Mutating a nanobody against a clostridial helix-turn-helix protein

The target was a small helix-turn-helix protein from Clostridium, or possibly one domain of it. The site spanned several helices and two short loops.

Target sequence: MLQSQIRKLRMEAGLQPEEAMEKLKISYSFLNKIELGDRRPGRDLIKRMSKVYGCSVDIIYNAIDEGVCQKC

Starting nanobody: QVQLVESGGGSVQAGGSLRLSCAASGYTDSILLMAWFRQAPGKGDERVAVINAGMGNTNYADSVKGRFTISQDNAKNTVYLQMNSLKPEDTALYYCASRDSLNRGVGYGNWGQGTQVTVSS

Here is the predicted structure of the unmutated complex.
């Protein structure tokens, strides 16, 4: 089963996709593409994700680089 | 690094209230998320509430919305769960978890041992 690392970070912060898109100021489609590993967030969005998801910027970068993992 | 100790559990009749505390010690300035989980007999773990330590926003499981409130006291490094209008189905082991800036992976890196809450009819 493929597991999005960015999606896990969102879920650990307790955020449904609708809440996350609003707080991050992005579309649902863009959030979904980021979580599926089809798009990479830019630097400013990564900083917002760090605050909104409650994790360090390094964790966001690592989660983006790991993308979707079958047994994470 | 961060150690979590819960307190405030006990027995109460349905409709009653309890307030749980989760005291954090160690490298507490690094804490980014605090959450309360529960495990009822015969059920999996459920996250009932989470608070973003920096932004202060909170989120709740549907099963507890309107009845439970998570809050924090950064001066004492303590997170609380105020539980009102308790029901027998709230009977569970309640435990807290945290993510801090020193954790390098997805997941909560710090877990408490839990405090038992029993709600009788």
């Amino acid at each position: 089963m493929l597991q999005s690392q960015i999606r896990k970070l969102r879920m650990e912060a307790g955020l449904q996709p609708e809440e996350a898109m609003e707080k991050l100021k992005i579309s649902y489609s863009f959030l979904n593409k980021i979580e599926l590993g089809d798009r990479r967030p830019g630097r400013d969005l990564i900083k917002r994700m760090s605050k909104v998801y409650g994790c360090s910027v390094d964790i966001i970068y690592n989660a983006i680089d790991e993308g979707v993992c079958q047994k994470c | 690094q961060v150690q979590l100790v819960e307190s405030g559990g006990g027995s109460v009749q349905a409709g009653g209230s309890l307030r749980l505390s989760c005291a954090a010690s160690g490298y507490t300035d690094s804490i980014l998320l605090m959450a309360w989980f529960r495990q009822a007999p015969g059920k999996g773990d459920e996250r009932v509430a989470v608070i973003n330590a920096g932004m202060g926003n909170t989120n709740y499981a549907d099963s507890v919305k309107g009845r439970f409130t998570i809050s924090q006291d950064n001066a004492k490094n303590t997170v609380y769960l105020q539980m009102n209008s308790l029901k027998p189905e709230d009977t569970a082991l309640y435990y807290c978890a945290s993510r801090d800036s020193l954790n390098r992976g997805v997941g909560y890196g710090n877990w408490g041992q839990g405090t038992q809450v029993t709600v009788s009819s």

Numbering runs sequentially along each chain and follows no antibody scheme. Every structure and binding effect described here was computed, not measured.

At the start, the nanobody's CDR1 and CDR2 lay against the target around Ala13 and from Lys51 to Cys55. CDR3 covered target Gln5, Lys8 and Leu9, and its Arg99 formed a salt bridge with target Glu12. Each design was compared with the baseline, the best design so far.

The first design, L32H in CDR1, scored far below the baseline. Leu32 had packed against target Gly54 and Cys55, but with histidine the complex could not be modelled reliably. A polar ring probably suited this small patch poorly.

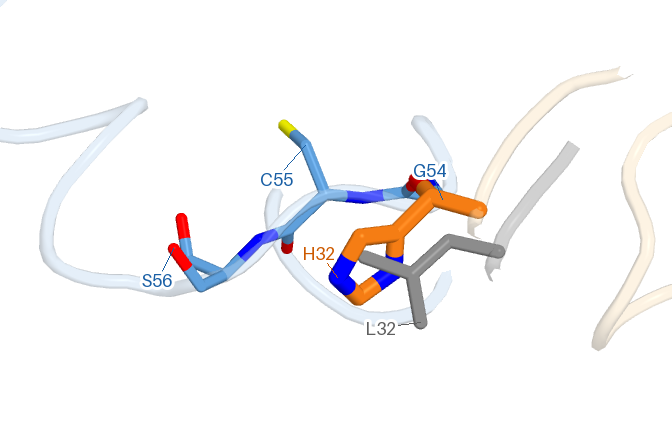
L32H beside target Gly54, Cys55 and Ser56, with the old side chain gray, the new one orange and target residues blue. In every panel, a dashed line is a polar contact in that particular model; some don't hold up in repeat predictions, and the text doesn't count them.

R104A in CDR3 was predicted to be very harmful. Arg104 had only grazed target Ile59 and Asn62, yet shortening it left no dependable binding mode. Such light contacts did not explain the loss.

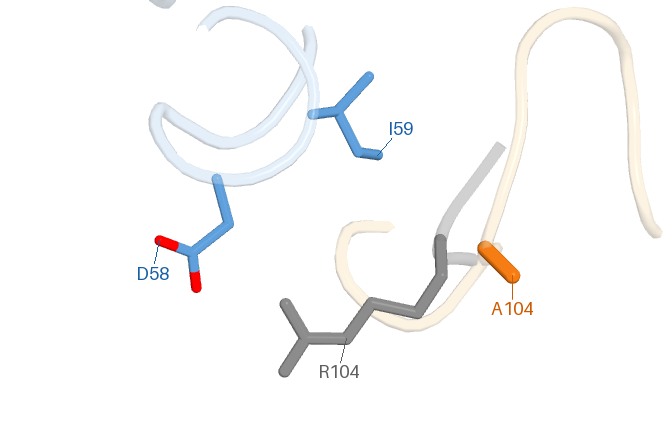
R104A with target Asp58 and Ile59.

M55E, S101R and G105E together were far inferior by the score. Met55 in CDR2 had rested on target Lys51 and Val52, while Ser101 and Gly105 in CDR3 had brushed target Ser56 and Ile59, respectively. With three new charges, the binder's placement became uncertain, and no single mutation could be blamed.

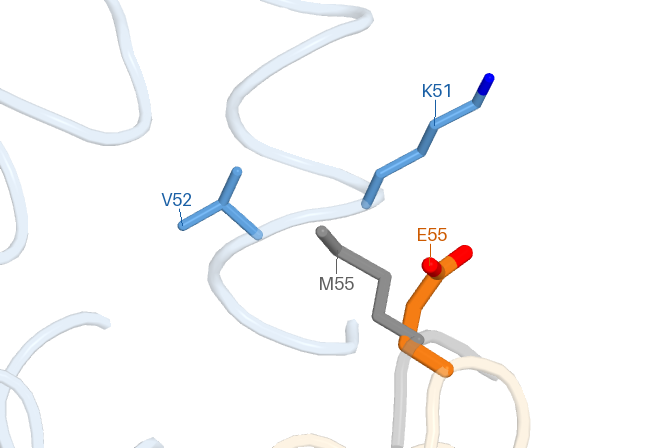
M55E, overlaid on the baseline pose, with target Lys51 and Val52.

With N52F in CDR2, predicted affinity fell steeply. Asn52 had hydrogen-bonded to the backbone of target Lys51 and Val52. Phenylalanine's bulky ring cannot make those bonds, which may be why no convincing complex emerged.

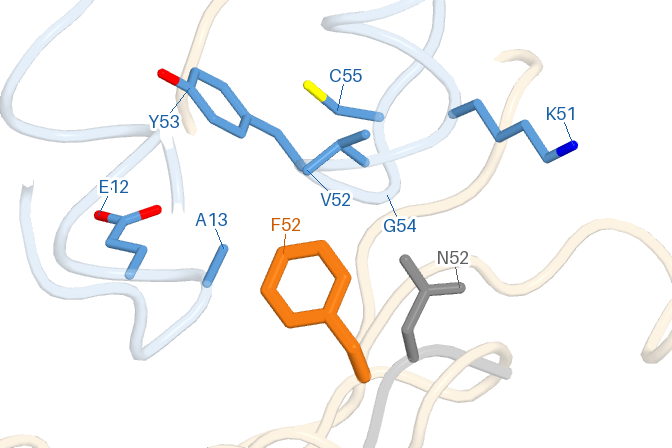
N52F with target Glu12, Ala13 and Lys51 through Cys55.

G105E alone scored far above the baseline and was carried forward. Like the glycine, Glu105 only skimmed target Ile59, so the contacts did not explain the gain. The earlier triple mutant's loss therefore probably involved M55E, S101R or the combination.

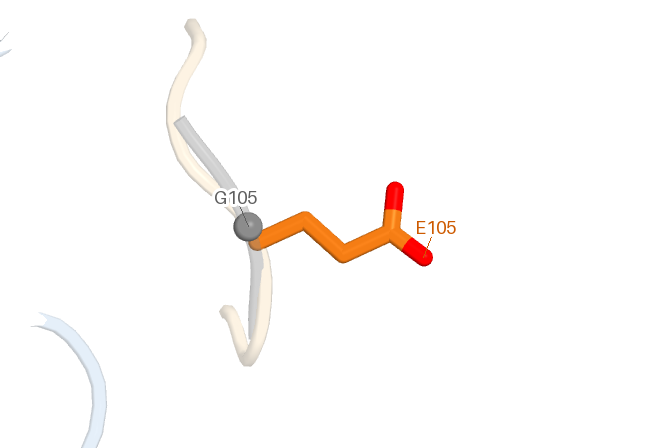
G105E, with no target residue near enough to draw.

The predicted effect of L32P, N57V and R104M together was strongly negative. The design replaced the leucine on target Gly54 and Cys55, the CDR2 asparagine against target Lys23, and Arg104, and its binding mode was unresolved. Positions 32 and 104 had each already proved sensitive, so there were several possible causes.

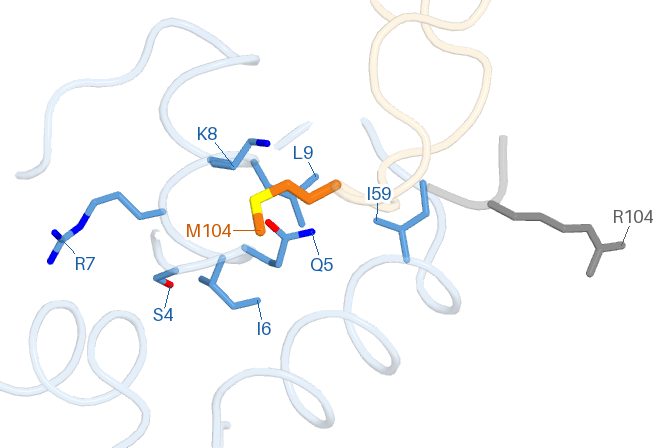
R104M, overlaid on the baseline pose, with target Ser4 through Leu9 and Ile59.

R104V also scored far below the baseline. Arginine's faint contacts with target Ile59 and Asn62 gave way to an uncertain pose. Since alanine had fared likewise, arginine's length or charge seemed to matter.

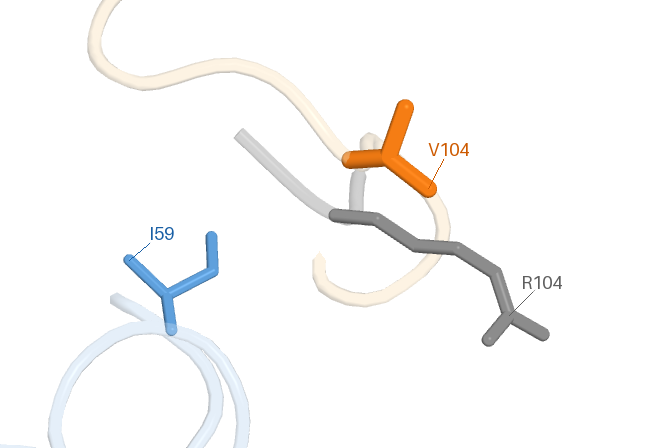
R104V, overlaid on the baseline pose, with target Ile59.

Predicted affinity fell sharply with N57K. Asn57 had lain against target Lys23, and the mutant had no reliable placement. Putting one positive charge beside another may have caused repulsion.

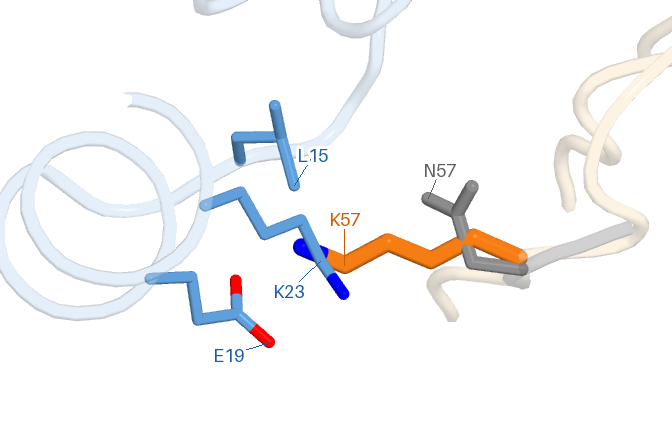
N57K, overlaid on the baseline pose, with target Leu15, Glu19 and Lys23.

The combination of L32N, N57K and G107N was far inferior by the score. It made position 32 polar and added a side chain to CDR3 Gly107, whose backbone had hydrogen-bonded to target Glu12. No trustworthy complex resulted, but N57K alone had done as much, so the other mutations could not be judged.

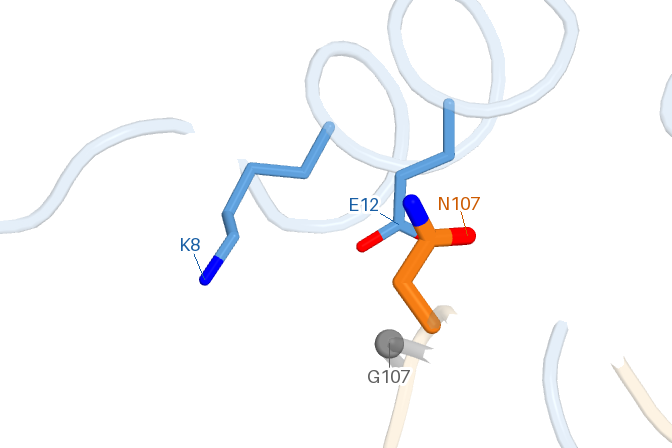
G107N, overlaid on the baseline pose, with target Lys8 and Glu12.

L33F in CDR1 was predicted to be very harmful. Leu33 had packed on target Ala13, whereas phenylalanine yielded no credible pose. The larger, rigid ring probably lacked room.

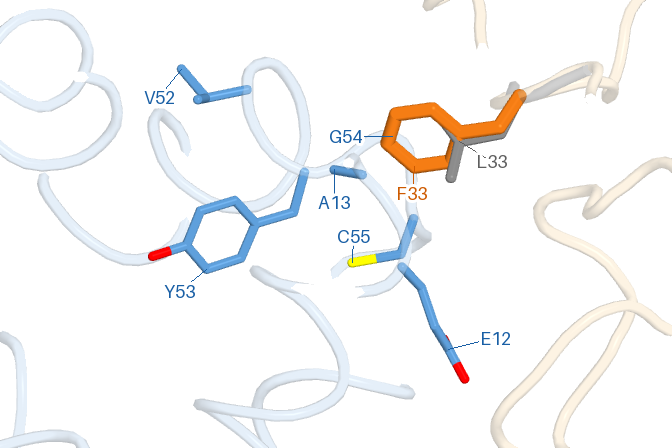
L33F, overlaid on the baseline pose, with target Glu12, Ala13 and Val52 through Cys55.

A53T in CDR2 scored below the baseline. Neither residue kept a steady contact with the target, so any effect was presumably indirect, perhaps through the loop's shape.

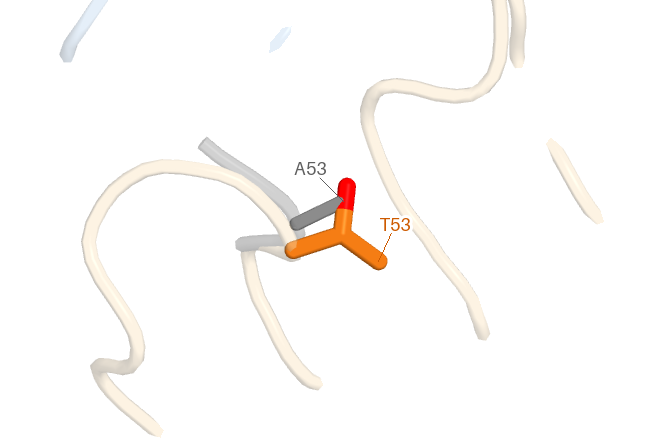
A53T, with no target residue within drawing range.

For V50K in CDR2, the predicted effect was strongly negative. Val50 had also packed on target Ala13, and with lysine the binding mode was left in doubt. Burying a long, charged side chain against a methyl group was likely costly.

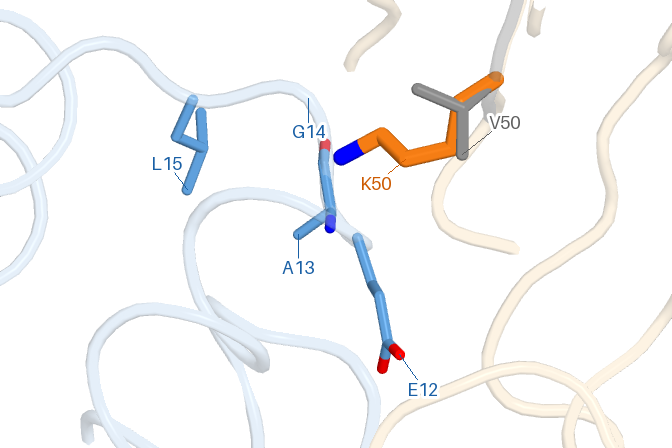
V50K, overlaid on the baseline pose, with target Glu12 through Leu15.

With N57Y, predicted affinity rose, and this design became the baseline. Tyr57 kept asparagine's contact with target Lys23, added packing on target Leu15 and hydrogen-bonded to the backbone of target Val52. Unlike lysine, tyrosine offered a broad, uncharged surface with a polar tip, which plausibly suited this mixed patch.

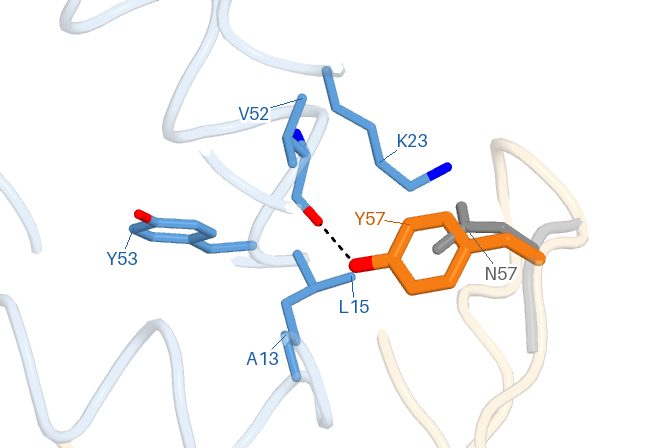
N57Y with target Ala13, Leu15, Lys23, Val52 and Tyr53.

L32M was predicted to be harmless, scoring about level with the baseline, and was not kept. Methionine covered target Gly54 and Cys55 as leucine had. Set beside histidine, this suggested a preference for a flexible, nonpolar side chain.

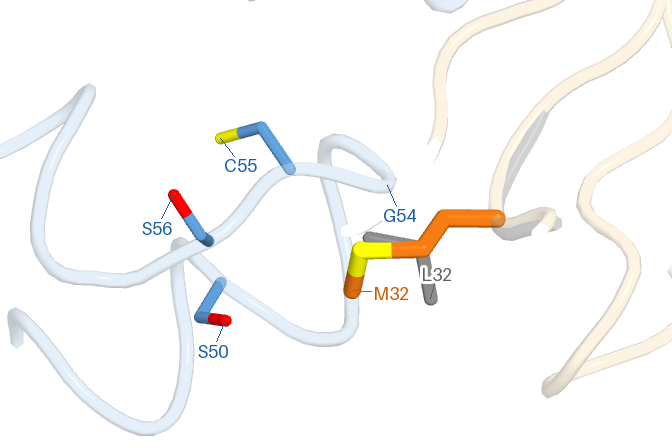
L32M with target Ser50, Gly54, Cys55 and Ser56.

Together, L33P, Y57E and G107D scored far below the baseline. They removed the leucine on target Ala13 and the tyrosine on target Leu15 and Lys23, and put an acid where Gly107 had bonded to target Glu12. The complex could not be placed with confidence. Lost packing and charge repulsion were both plausible but could not be separated.

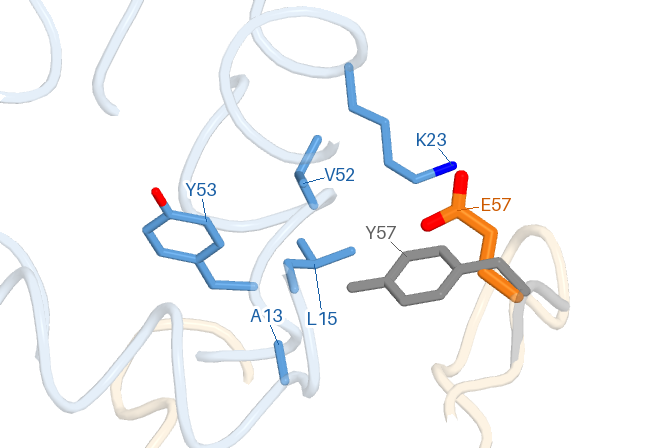
Y57E, overlaid on the baseline pose, with target Ala13, Leu15, Lys23, Val52 and Tyr53.

M55I, L102S and N103Q were jointly predicted to be helpful, and all three entered the baseline. Ile55 packed on target Lys51 and Val52 as methionine had, and position 102 still made no steady contact. Where Asn103 had only brushed target Ser56 and Ile59, Gln103 bonded to Ser56 through its own backbone and packed on Ile59. Binder Tyr57 traded its bond to target Val52 for packing and a backbone bond at target Gly14, and framework Arg47 regained a bond to the backbone of target Glu12. The credit could not be divided among the mutations.

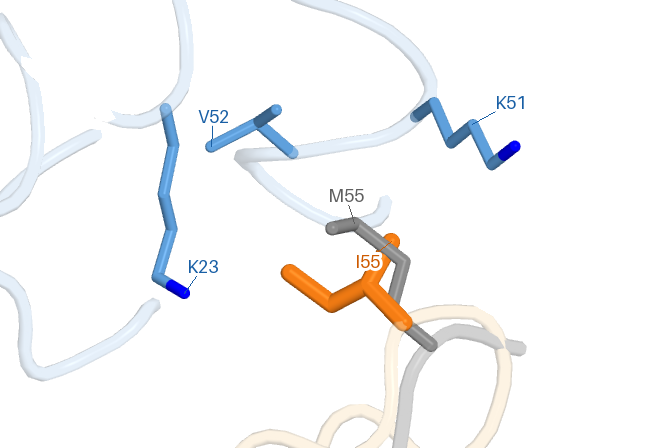
M55I with target Lys23, Lys51 and Val52.

I55W was inferior by the score. Tryptophan still touched target Lys51 but lost Val52. Binder Tyr57 also lost packing on target Gly14 and Glu19, and Arg47 lost its bond to target Glu12. The large ring may have displaced its neighbours.

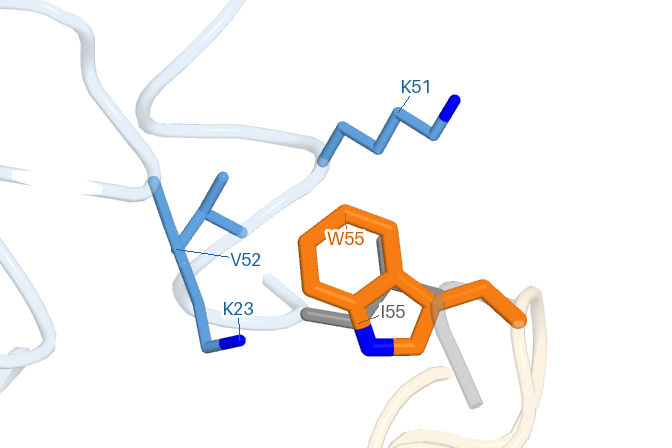
I55W with target Lys23, Lys51 and Val52.

The best design therefore carried M55I, N57Y, L102S, N103Q and G105E. It scored far above the start, with a confidently modelled interface.

Final sequence: QVQLVESGGGSVQAGGSLRLSCAASGYTDSILLMAWFRQAPGKGDERVAVINAGIGYTNYADSVKGRFTISQDNAKNTVYLQMNSLKPEDTALYYCASRDSSQREVGYGNWGQGTQVTVSS

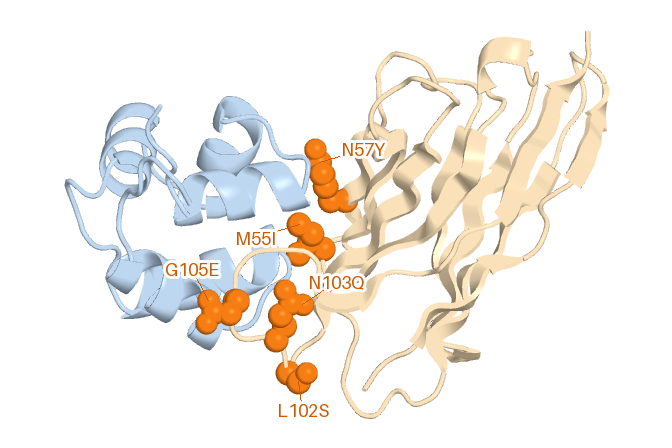
The final complex, with the target pale blue, the binder pale orange and mutated side chains as orange spheres.

The predictions favored moderately sized nonpolar side chains on the target's small patches: binder Leu33 and Val50 on Ala13, leucine or methionine at 32 on Gly54 and Cys55, and isoleucine or methionine at 55 on Lys51 and Val52. They favored binder Asn52 for bonding to the target backbone, and Tyr57 for spanning target Gly14, Leu15, Glu19 and Lys23.

Target Glu12 engaged binder Arg47, Arg99, Gly107 and Tyr108, while binder Val106 covered target Gln5, Lys8 and Leu9, although none of these binder residues was mutated alone. Arg104 formed a salt bridge with target Asp58 in the final model, a possible reason it resisted replacement. Glutamate was favored over glycine at 105 for reasons the contacts left unclear, since it ended up near the like charge of target Glu66.

The predictions argued against histidine at binder position 32, bulky rings at 33, 52 and 55, lysine at 50 or 57, threonine at 53, and small nonpolar residues in place of Arg104.